Target, methyltransferase-like protein 5 from Euryarchaeota: MNLRHLEMRLERLAGFERPTTRLEQYQTPAPVAARLLHHAAMQGAIEGRVVSDLGCGTGILACGAALLGASPVTGIDIDPAAIAVARRNAETLGVSVEFLVADVRDPGVDWAGLACDTVVMNPPFGAQKAHADRPFIDRALELAGEVYGIFNEGSTPFVAAYTEGRATVEEVIRCAFPMKRTFAHHRKDRVDITVEVIHLRRI
Starting binder, a nanobody: QVQLQESGGGLVQPGGSLRLSCAASGSISSSYIYGWYRQAPGKQRELVAAIRFKDYKNYADSVKGRFTISRDNAKNTVYLQMNSLKPEDTAVYYCTAFDIRSSEQYWGQGTQVTVSS

Backbone model:
């Protein structure tokens, strides 16, 4: 499946029904999700691999990984309402994904048993709680040797410093996407959103 | 609810081998991750090996190359083949099943493995 076809498949997925600011809930834009997954797939990190999506929300990364031939795929999110939407999205795409309602910080989850080949994630940046992304990075490196995460523009120096001695930053892809303002009268108003897709390899 | 029963523990000399078995009964799910944990006196329980859907397996670093987890779906039984045993492998070994969908973890009663001259 090429990048454009993957993006088109992901564009049709349902988003959050009642998003909360406290959880930093927004659906990963389909172009960003497709770019991460296509890049990871070209590196051999997806097809035939065991993949986990940490903080999966409505499941766009998990479902996309399954579309590209990952198996098994596990989506993990603290919000059971998001997981309910994610299950429906998996059904819409005709893919098999196991979903776990859990906090990535919860030591009661059998994280060792959930070890996998690759983690994909769009963790919270910390707009509501400082350092909210750190538990996701820590868990991801515990689970997998290959990690692909979506971060705000400018995050690479922090991620490199935070993971020093535990992982190497293998690649950074800057993704700039025009976003039309919902209330723009003439659709000429837009704001570019830039994120960094960061590939970490565990040492 | 799944019930787990371990067997195959015992006393063995260093360098020896044991095969642990875990018979699962009751409600069996394809979403279960089966595993072996061990706990030595005074230490925290630690993962030894796990096996999940499509026979994806993972091992603690301390046992890689010596221990092999496997399963027989017809018998609903999970095995841990332990070779080249060392005194530091002495522990109570517990079979577990973790249901991804319900986040429930089930434990067996444990079987003692003692590696001693």
């Amino acid at each position: 499946m090429n990048l454009r076809h993957l993006e088109m498949r992901l564009e049709r997925l349902a988003g959050f029904e009642r998003p909360t600011t406290r959880l930093e809930q927004y659906q990963t834009p389909a172009p960003v999700a497709a770019r991460l997954l296509h890049h990871a797939a070209m590196q051999g990190a997806i097809e035939g691999r065991v993949v986990s999506d940490l903080g999966c929300g409505t499941g766009i990364l998990a479902c996309g990984a399954a579309l590209l031939g990952a198996s098994p795929v596990t989506g993990i999110d603290i919000d059971p309402a998001a997981i309910a939407v994610a299950r429906r999205n998996a059904e819409t795409l005709g893919v098999s994904v196991e979903f776990l309602v859990a906090d990535v910080r919860d030591p009661g989850v059998d994280w060792a048993g959930l070890a996998c080949d690759t983690v994909v994630m769009n963790p919270p940046f910390g707009a509501q709680k400082a350092h909210a992304d750190r538990p996701f990075i820590d868990r991801a490196l515990e689970l997998a040797g290959e990690v692909y995460g979506i971060f705000n523009e400018g995050s690479t120096p922090f991620v490199a410093a935070y993971t020093e001695g535990r992982a190497t930053v293998e690649e950074v892809i800057r993704c700039a996407f025009p976003m039309k303002r919902t209330f723009a009268h003439h659709r000429k108003d837009r704001v570019d959103i830039t994120v960094e897709v960061i590939h970490l390899r565990r040492i | 609810q799944v019930q787990l029963q371990e067997s195959g523990g015992g006393l063995v000399q260093p360098g020896g081998s044991l095969r642990l078995s875990c018979a699962a009964s009751g409600s069996i799910s394809s979403s279960y991750i089966y595993g072996w944990y061990r706990q030595a006196p005074g230490k925290q329980r630690e993962l030894v090996a796990a096996i999940r859907f499509k026979d994806y397996k993972n091992y603690a670093d301390s046992v890689k190359g010596r221990f092999t987890i496997s399963r027989d779906n017809a018998k609903n039984t999970v095995y841990l083949q332990m070779n080249s045993l060392k005194p530091e492998d002495t522990a109570v070994y517990y079979c577990t099943a973790f249901d991804i969908r319900s986040s429930e973890q089930y434990w067996g009663q444990g079987t003692q493995v003692t590696v001693s001259s």

Numbering is sequential along each chain shown, not an antibody scheme. Where does this nanobody sit? Its three loops (CDR1, CDR2 and CDR3) and part of its framework cover a patch that is partly greasy, with the target's Val50, Pro72, Leu100, Ala112 and Leu114, and partly acidic, with Asp110 and nearby Glu98. In the starting design, binder Ile33 packs on Gly113 and Leu114, Arg52 hydrogen-bonds to Thr74, and Phe98 packs on Val109 and Asp110. Tyr37 and Gln105 both hydrogen-bond to Asp110. The structures and binding effects described here are all computed predictions; none has been measured.

Q: The starting design is the first current lead. What does K54E + Y56T + N58R, all in CDR2, do to it?
A: The candidate is predicted to be very damaging, so the lead stays. In the lead, Lys54 hydrogen-bonds to Ser71, Tyr56 packs on Val50, and Asn58's side chain hydrogen-bonds to the backbone of Ala112. The model offers no dependable pose for the new trio, so which loss matters most stays open.

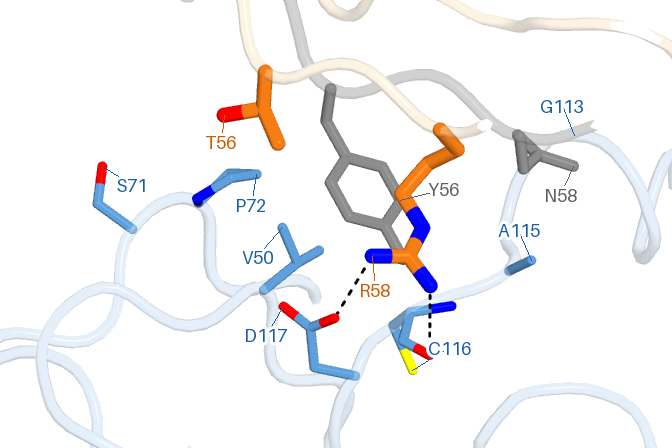
Close-up of Y56T and N58R near the target's Val50, Pro72 and Ala115, with old side chains gray, new ones orange and target residues blue. Throughout, dashed lines are the polar contacts of just the one model drawn; the text follows the consensus of the predictions, so the two can differ.

Q: What if Lys54 is left alone, and only Y56T + N58R are made?
A: This candidate also underperforms the current lead by a wide margin in silico. K54E is therefore not needed for a large loss. Thr is smaller than Tyr and has no aromatic ring, which may cost cover over Val50, but the pose is again unreliable and the two changes cannot be separated.

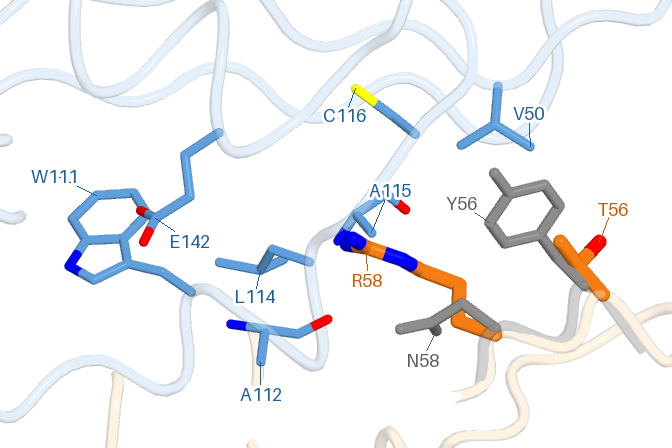
Close-up of Y56T and N58R, laid onto the earlier design's pose, near the target's Val50, Ala112 and Ala115.

Q: How does S31N + F53Y + Y56I fare, with one change in CDR1 and two in CDR2?
A: It is expected to be a much weaker binder, and the lead is kept. Ser31 only grazes Glu98, while Phe53 packs on Pro72 and Tyr56 on Val50. Ile56 is greasy but not aromatic, which may suit this spot less well. No trustworthy pose emerges to test that.

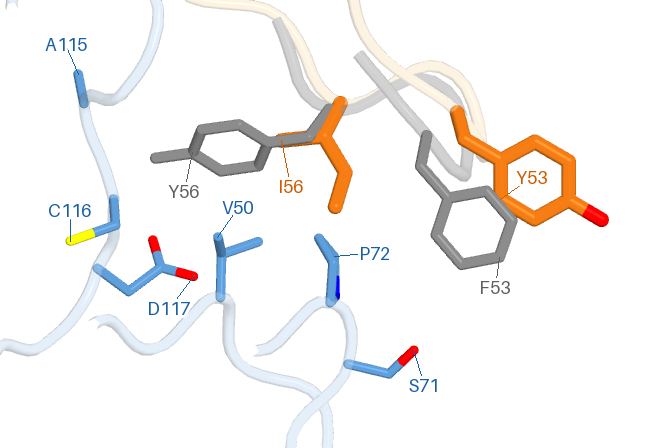
Close-up of F53Y and Y56I, laid onto the earlier design's pose, near the target's Val50, Ser71 and Pro72.

Q: And Y34V + Y56T + N58K, which reaches from CDR1 into CDR2?
A: The candidate is predicted to weaken binding, though less drastically than those before it. Tyr34 has no steady target contact to lose, whereas Tyr56 and Asn58 have the contacts already described. The new pose is too uncertain to show what Lys58 does, so the blame stays shared.

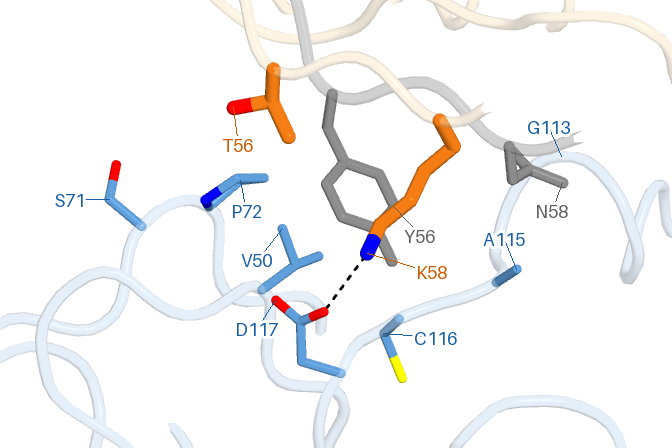
Close-up of Y56T and N58K near the target's Val50, Pro72 and Ala115.

Q: What follows from I33Y + R52Y + N58R?
A: A large predicted loss follows, and the lead holds. Ile33 gives up its place on Gly113 and Leu114, and Arg52 its hydrogen bond to Thr74. Tyr52 lacks Arg's positive charge, a possible handicap near acidic Glu98, but without a firm pose this is only a suspicion.

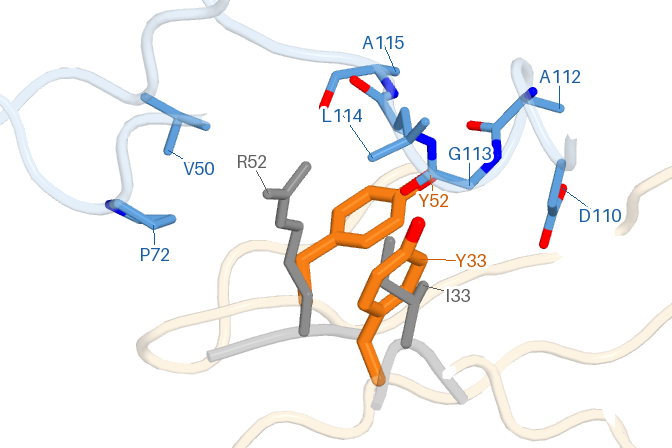
Close-up of I33Y and R52Y, laid onto the earlier design's pose, near the target's Val50, Pro72 and Leu114.

Q: Now F53R + N58R in CDR2, with E104K in CDR3?
A: This candidate outperforms the lead in silico and becomes the current lead, carrying all three changes. Arg53 still packs on Pro72 and adds a salt bridge with Glu98, a natural match of opposite charges. Arg58 swaps Asn58's hydrogen bond for packing on Ala115. Residue 104 has no steady target contact before or after, so its share is unclear.

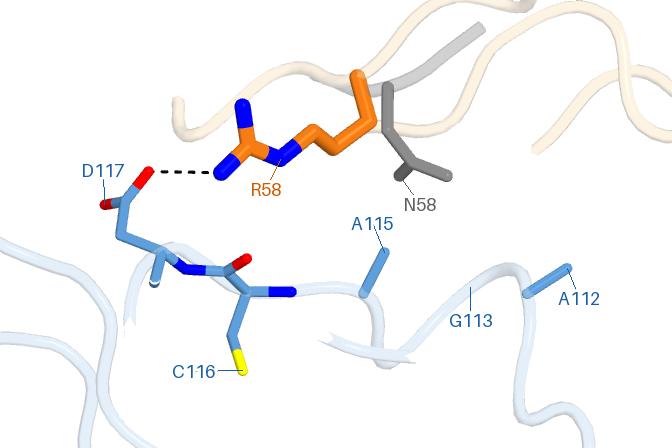
Close-up of N58R near the target's Ala112, Ala115 and Asp117.

Q: Can CDR3 be trimmed with F98L + I100V?
A: The candidate is predicted to be very harmful, and the lead is unchanged. There, Phe98 packs on Val109, Asp110 and Leu114, and Ile100 on Glu98 and Leu114. Both replacements are smaller and Leu98 loses the aromatic ring, so poorer filling of the greasy patch is a fair inference, though the new pose is not reliable.

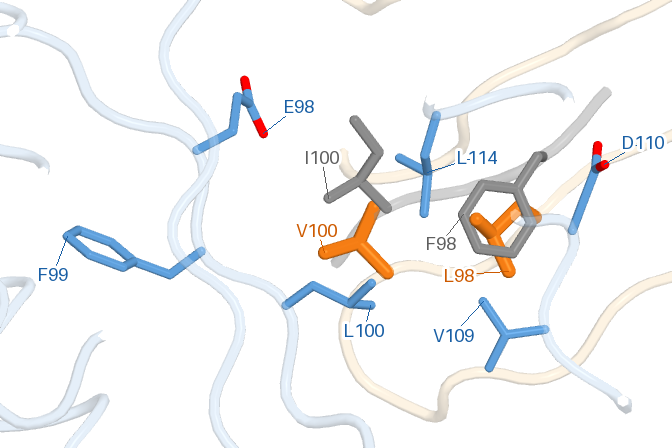
Close-up of F98L and I100V near the target's Leu100, Val109 and Leu114.

Q: What does S31N + R53L + K54S do?
A: It is expected to be a stronger binder, and all three changes join the current lead. Leu53 loses the salt bridge but packs on Glu98 and hydrogen-bonds to it through its own backbone. Asn31 makes no steady contact, and Ser54 only grazes Pro72 and Glu98. Elsewhere Tyr56 gains Pro72, while Ile33 lets go of Gly113 and Leu114. The contacts do not show which change helps.

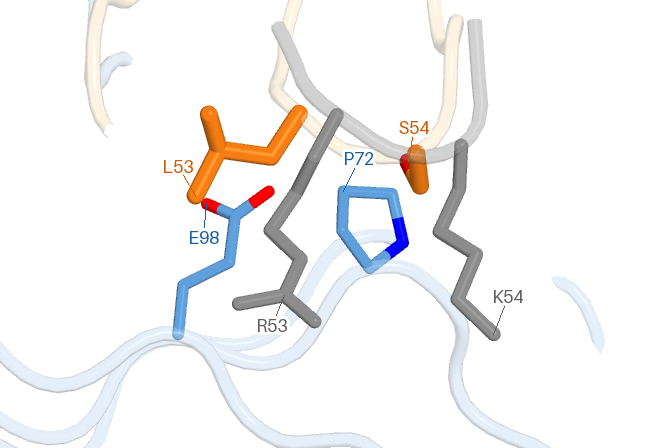
Close-up of R53L and K54S, with the old binder laid onto the new pose, near the target's Pro72 and Glu98.

Q: What about I33H in CDR1 with Q105S in CDR3?
A: The pair is predicted to be advantageous, and both changes enter the current lead. Ile33 was only brushing Glu98 and Leu114; His33 hydrogen-bonds to Glu98, and a polar ring plausibly suits an acid better. Ser105 gives up Gln105's contacts with Asp110, and its side chain hydrogen-bonds to the backbone of Gly108 instead. Arg52 also gains contacts with Leu114. Credit belongs to the pair.

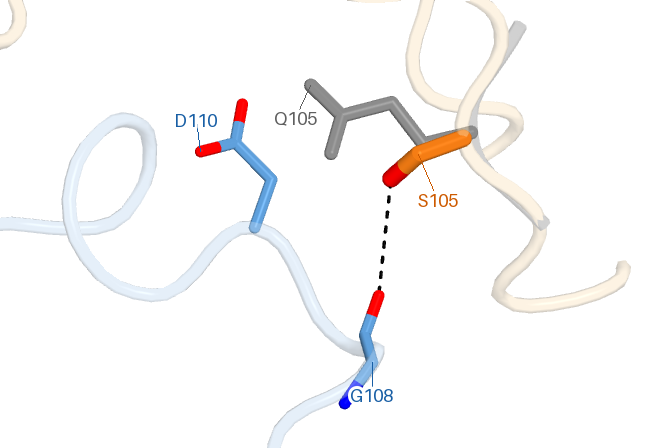
Close-up of Q105S near the target's Gly108 and Asp110.

Q: Does S54A + Y56T + I100L improve on that?
A: No, it underperforms by a wide margin in silico. Thr56 keeps Pro72 but loses Val50, as a smaller side chain might. Binder Leu100 moves from the target's Leu100 to Glu98, a less fitting partner for a greasy group. Arg58 gains a salt bridge with Asp117, which evidently does not make up the difference.

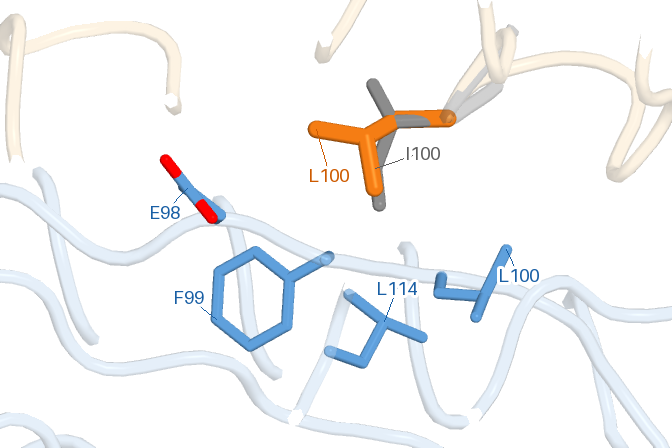
Close-up of I100L near the target's Glu98, Leu100 and Leu114.

Q: And with Ser54 kept, so that only Y56T + I100L remain?
A: The candidate is still predicted to be harmful, but less so, and the lead stands. S54A therefore seems to deepen the loss in this setting, although Ser54's contacts are too slight to say why. Thr56 again loses Val50, and binder Leu100 merely grazes the strand from Glu98 to Val101. Tyr37 also leaves Ala112, and Ser105 loses its hydrogen bond to Gly108.

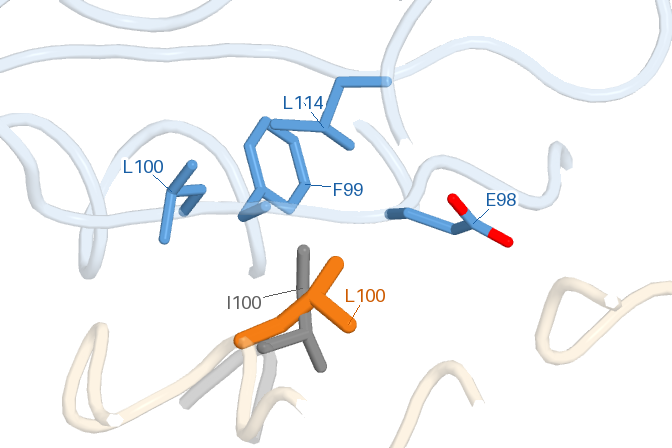
Close-up of I100L near the target's Glu98, Phe99, Leu100 and Leu114.

Q: What happens when the charge is moved along CDR2, with R52Y + L53R?
A: The swap is predicted to weaken binding greatly. Arg52 is a hub in the lead: it packs on Pro72 and Leu114, forms a salt bridge with Glu98, and hydrogen-bonds to Thr74 and to the backbones of Leu114 and Ala115. Uncharged Tyr cannot replace that salt bridge. The candidate's own pose is unclear.

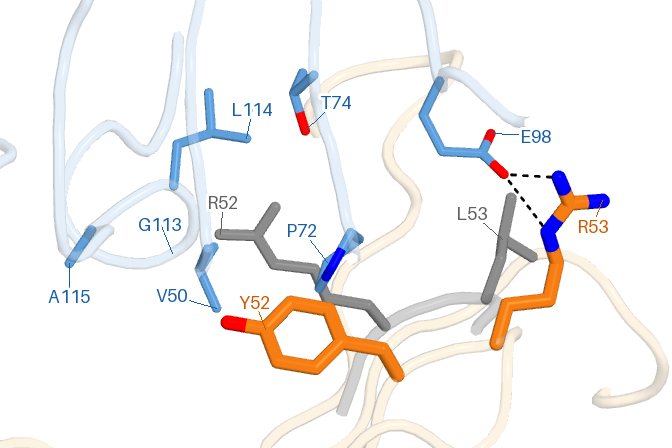
Close-up of R52Y and L53R near the target's Pro72, Thr74, Glu98 and Leu114.

Q: If Arg52 stays, is L53R + Y56T acceptable?
A: It is expected to be a weaker binder, so the lead remains. Arg53 does form a salt bridge with Glu98, but Arg52 already supplies one in the lead, so the extra charge may add little. Meanwhile Thr56 loses Val50, and Tyr37 loses Ala112.

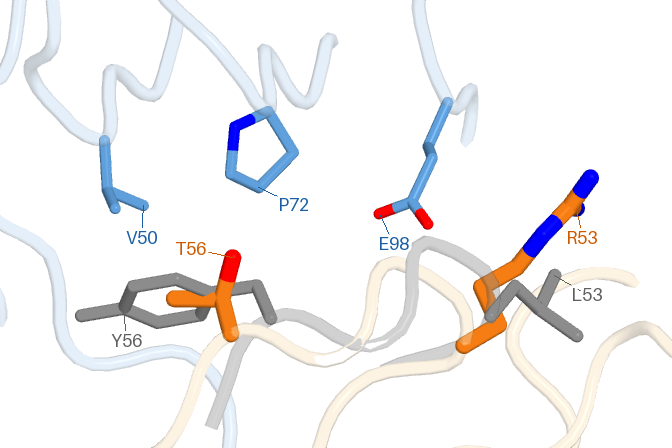
Close-up of L53R and Y56T near the target's Val50, Pro72 and Glu98.

Q: Could I100L rescue the charge swap, as R52Y + L53R + I100L?
A: Nothing suggests so: the candidate is predicted to be very damaging. Arg52's network is again given up, and Ile100's packing on the target's Leu100 is put at risk. With no dependable pose, I100L's own effect cannot be read.

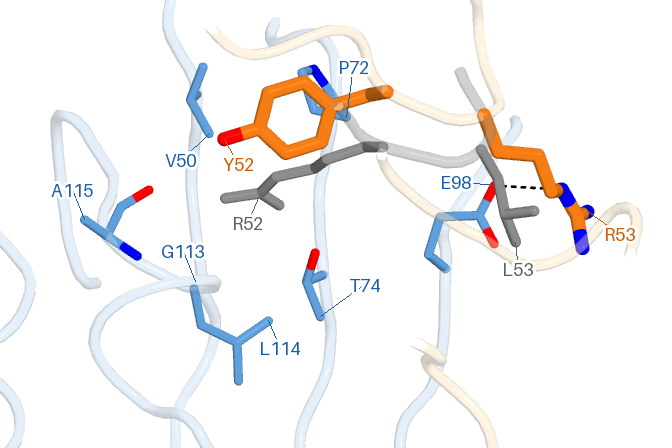
Close-up of R52Y and L53R near the target's Pro72, Glu98, Leu114 and Ala115.

Q: What if Leu53 stays and a positive charge comes from CDR1, in S30R + R52Y + I100L?
A: The candidate falls far below the current lead in silico. Ser30 has no steady contact in the lead, so the visible cost is again Arg52's network. Whether Arg30 finds a partner is unknown, as the pose is not trustworthy.

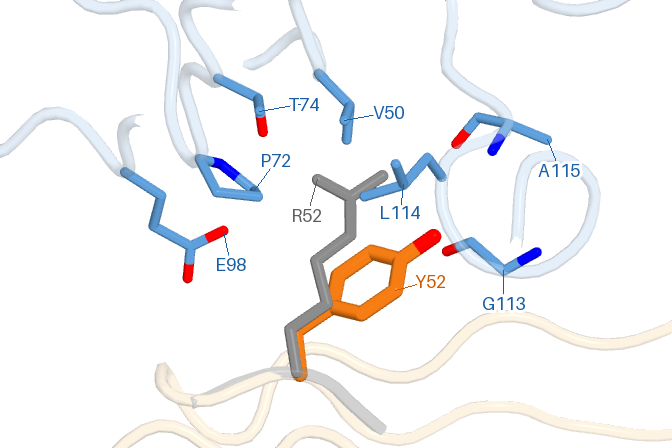
Close-up of R52Y, laid onto the earlier design's pose, near the target's Thr74, Glu98 and Leu114.

Q: How does R52Y + L53R + S54A behave?
A: It is predicted to be very harmful, and this time the model shows a pose, a shifted one. Tyr52 packs on Val50 and Pro72, and Arg53 forms a salt bridge with Glu98. Yet Tyr37 loses its hydrogen bond to Asp110, and Leu47 loses Ala112. One restored charge pair apparently does not repay those losses.

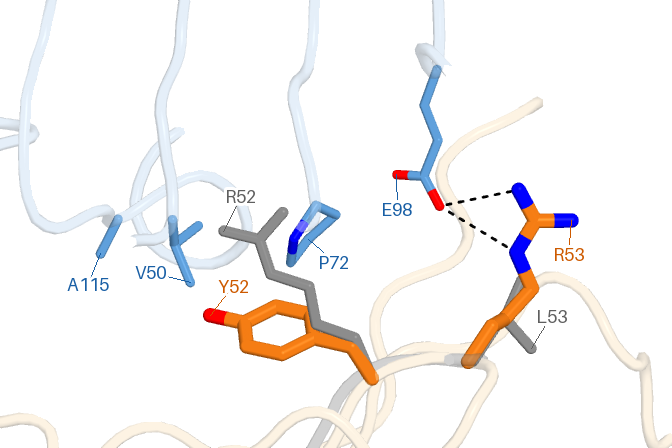
Close-up of R52Y and L53R, with the old binder laid onto the new pose, near the target's Val50, Pro72 and Glu98.

Q: And R52Y + L53R + Y56T?
A: This candidate is predicted to weaken binding, but less severely than R52Y + L53R alone. Here Thr56's side chain hydrogen-bonds to the backbone of Ser71, and Arg58 pairs with Asp117, which may soften the loss. The pose still shifts, and Tyr37 and Leu47 lose the same contacts as in the previous candidate.

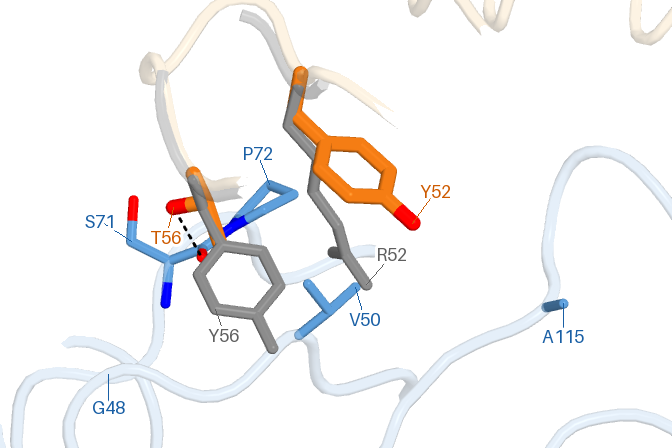
Close-up of R52Y and Y56T, with the old binder laid onto the new pose, near the target's Val50, Ser71 and Pro72.

Q: Finally, what of H33Y + R52Y + Y56T?
A: It is expected to be a much weaker binder, and the lead is not replaced. His33's hydrogen bond to Glu98 and Arg52's salt bridge with it are both put at stake, so weaker pairing with that acid is a reasonable inference. No reliable pose confirms it.

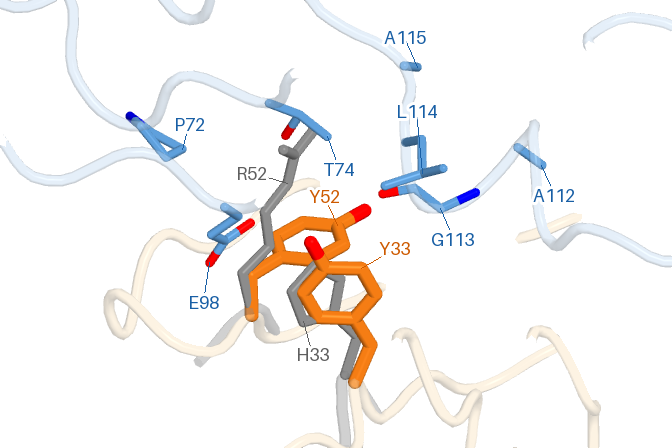
Close-up of H33Y and R52Y, laid onto the earlier design's pose, near the target's Thr74, Glu98 and Leu114.

The best design is therefore the lead set by I33H + Q105S. Relative to the start it carries S31N, I33H, F53L, K54S, N58R, E104K and Q105S, and it is predicted to bind far more strongly.

Final binder: QVQLQESGGGLVQPGGSLRLSCAASGSISSNYHYGWYRQAPGKQRELVAAIRLSDYKRYADSVKGRFTISRDNAKNTVYLQMNSLKPEDTAVYYCTAFDIRSSKSYWGQGTQVTVSS

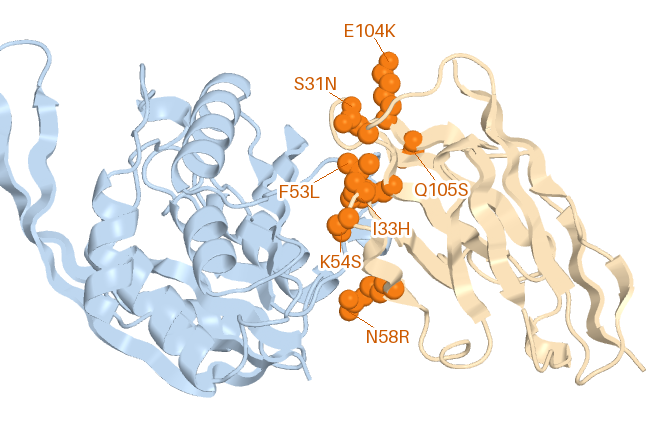
The whole final complex, with the target pale blue, the binder pale orange and the side chains that differ from the start shown as orange spheres.

So what does this target want from a binder? The predictions favor a positive, many-armed side chain at position 52: every candidate with Tyr there does worse, always in company with other changes. At 33, His looks well suited to Glu98, while Tyr appears only in losing combinations. At 53, Arg and then Leu each arrive with a gain, but returning to Arg never helps once Arg52 holds Glu98.

Around the greasy patch, keep Tyr56 over Val50 and Pro72, Phe98 against Val109 and Asp110, and Ile100 against the target's Leu100. Every replacement tried at these positions comes with a predicted loss, though none was tested alone, and Thr56 accompanies a milder loss in one setting. Arg58 is acceptable in the best design, beside Ala115 and Cys116, despite its earlier failures in other company. Tyr37 and Leu47 were never changed, but their contacts with Asp110 and Ala112 are worth protecting. At 105, a small polar Ser that reaches Gly108 is favored, with credit shared with His33.

Avoid giving up Arg52 to place a charge next door, and avoid shrinking the side chains that cover the greasy patch.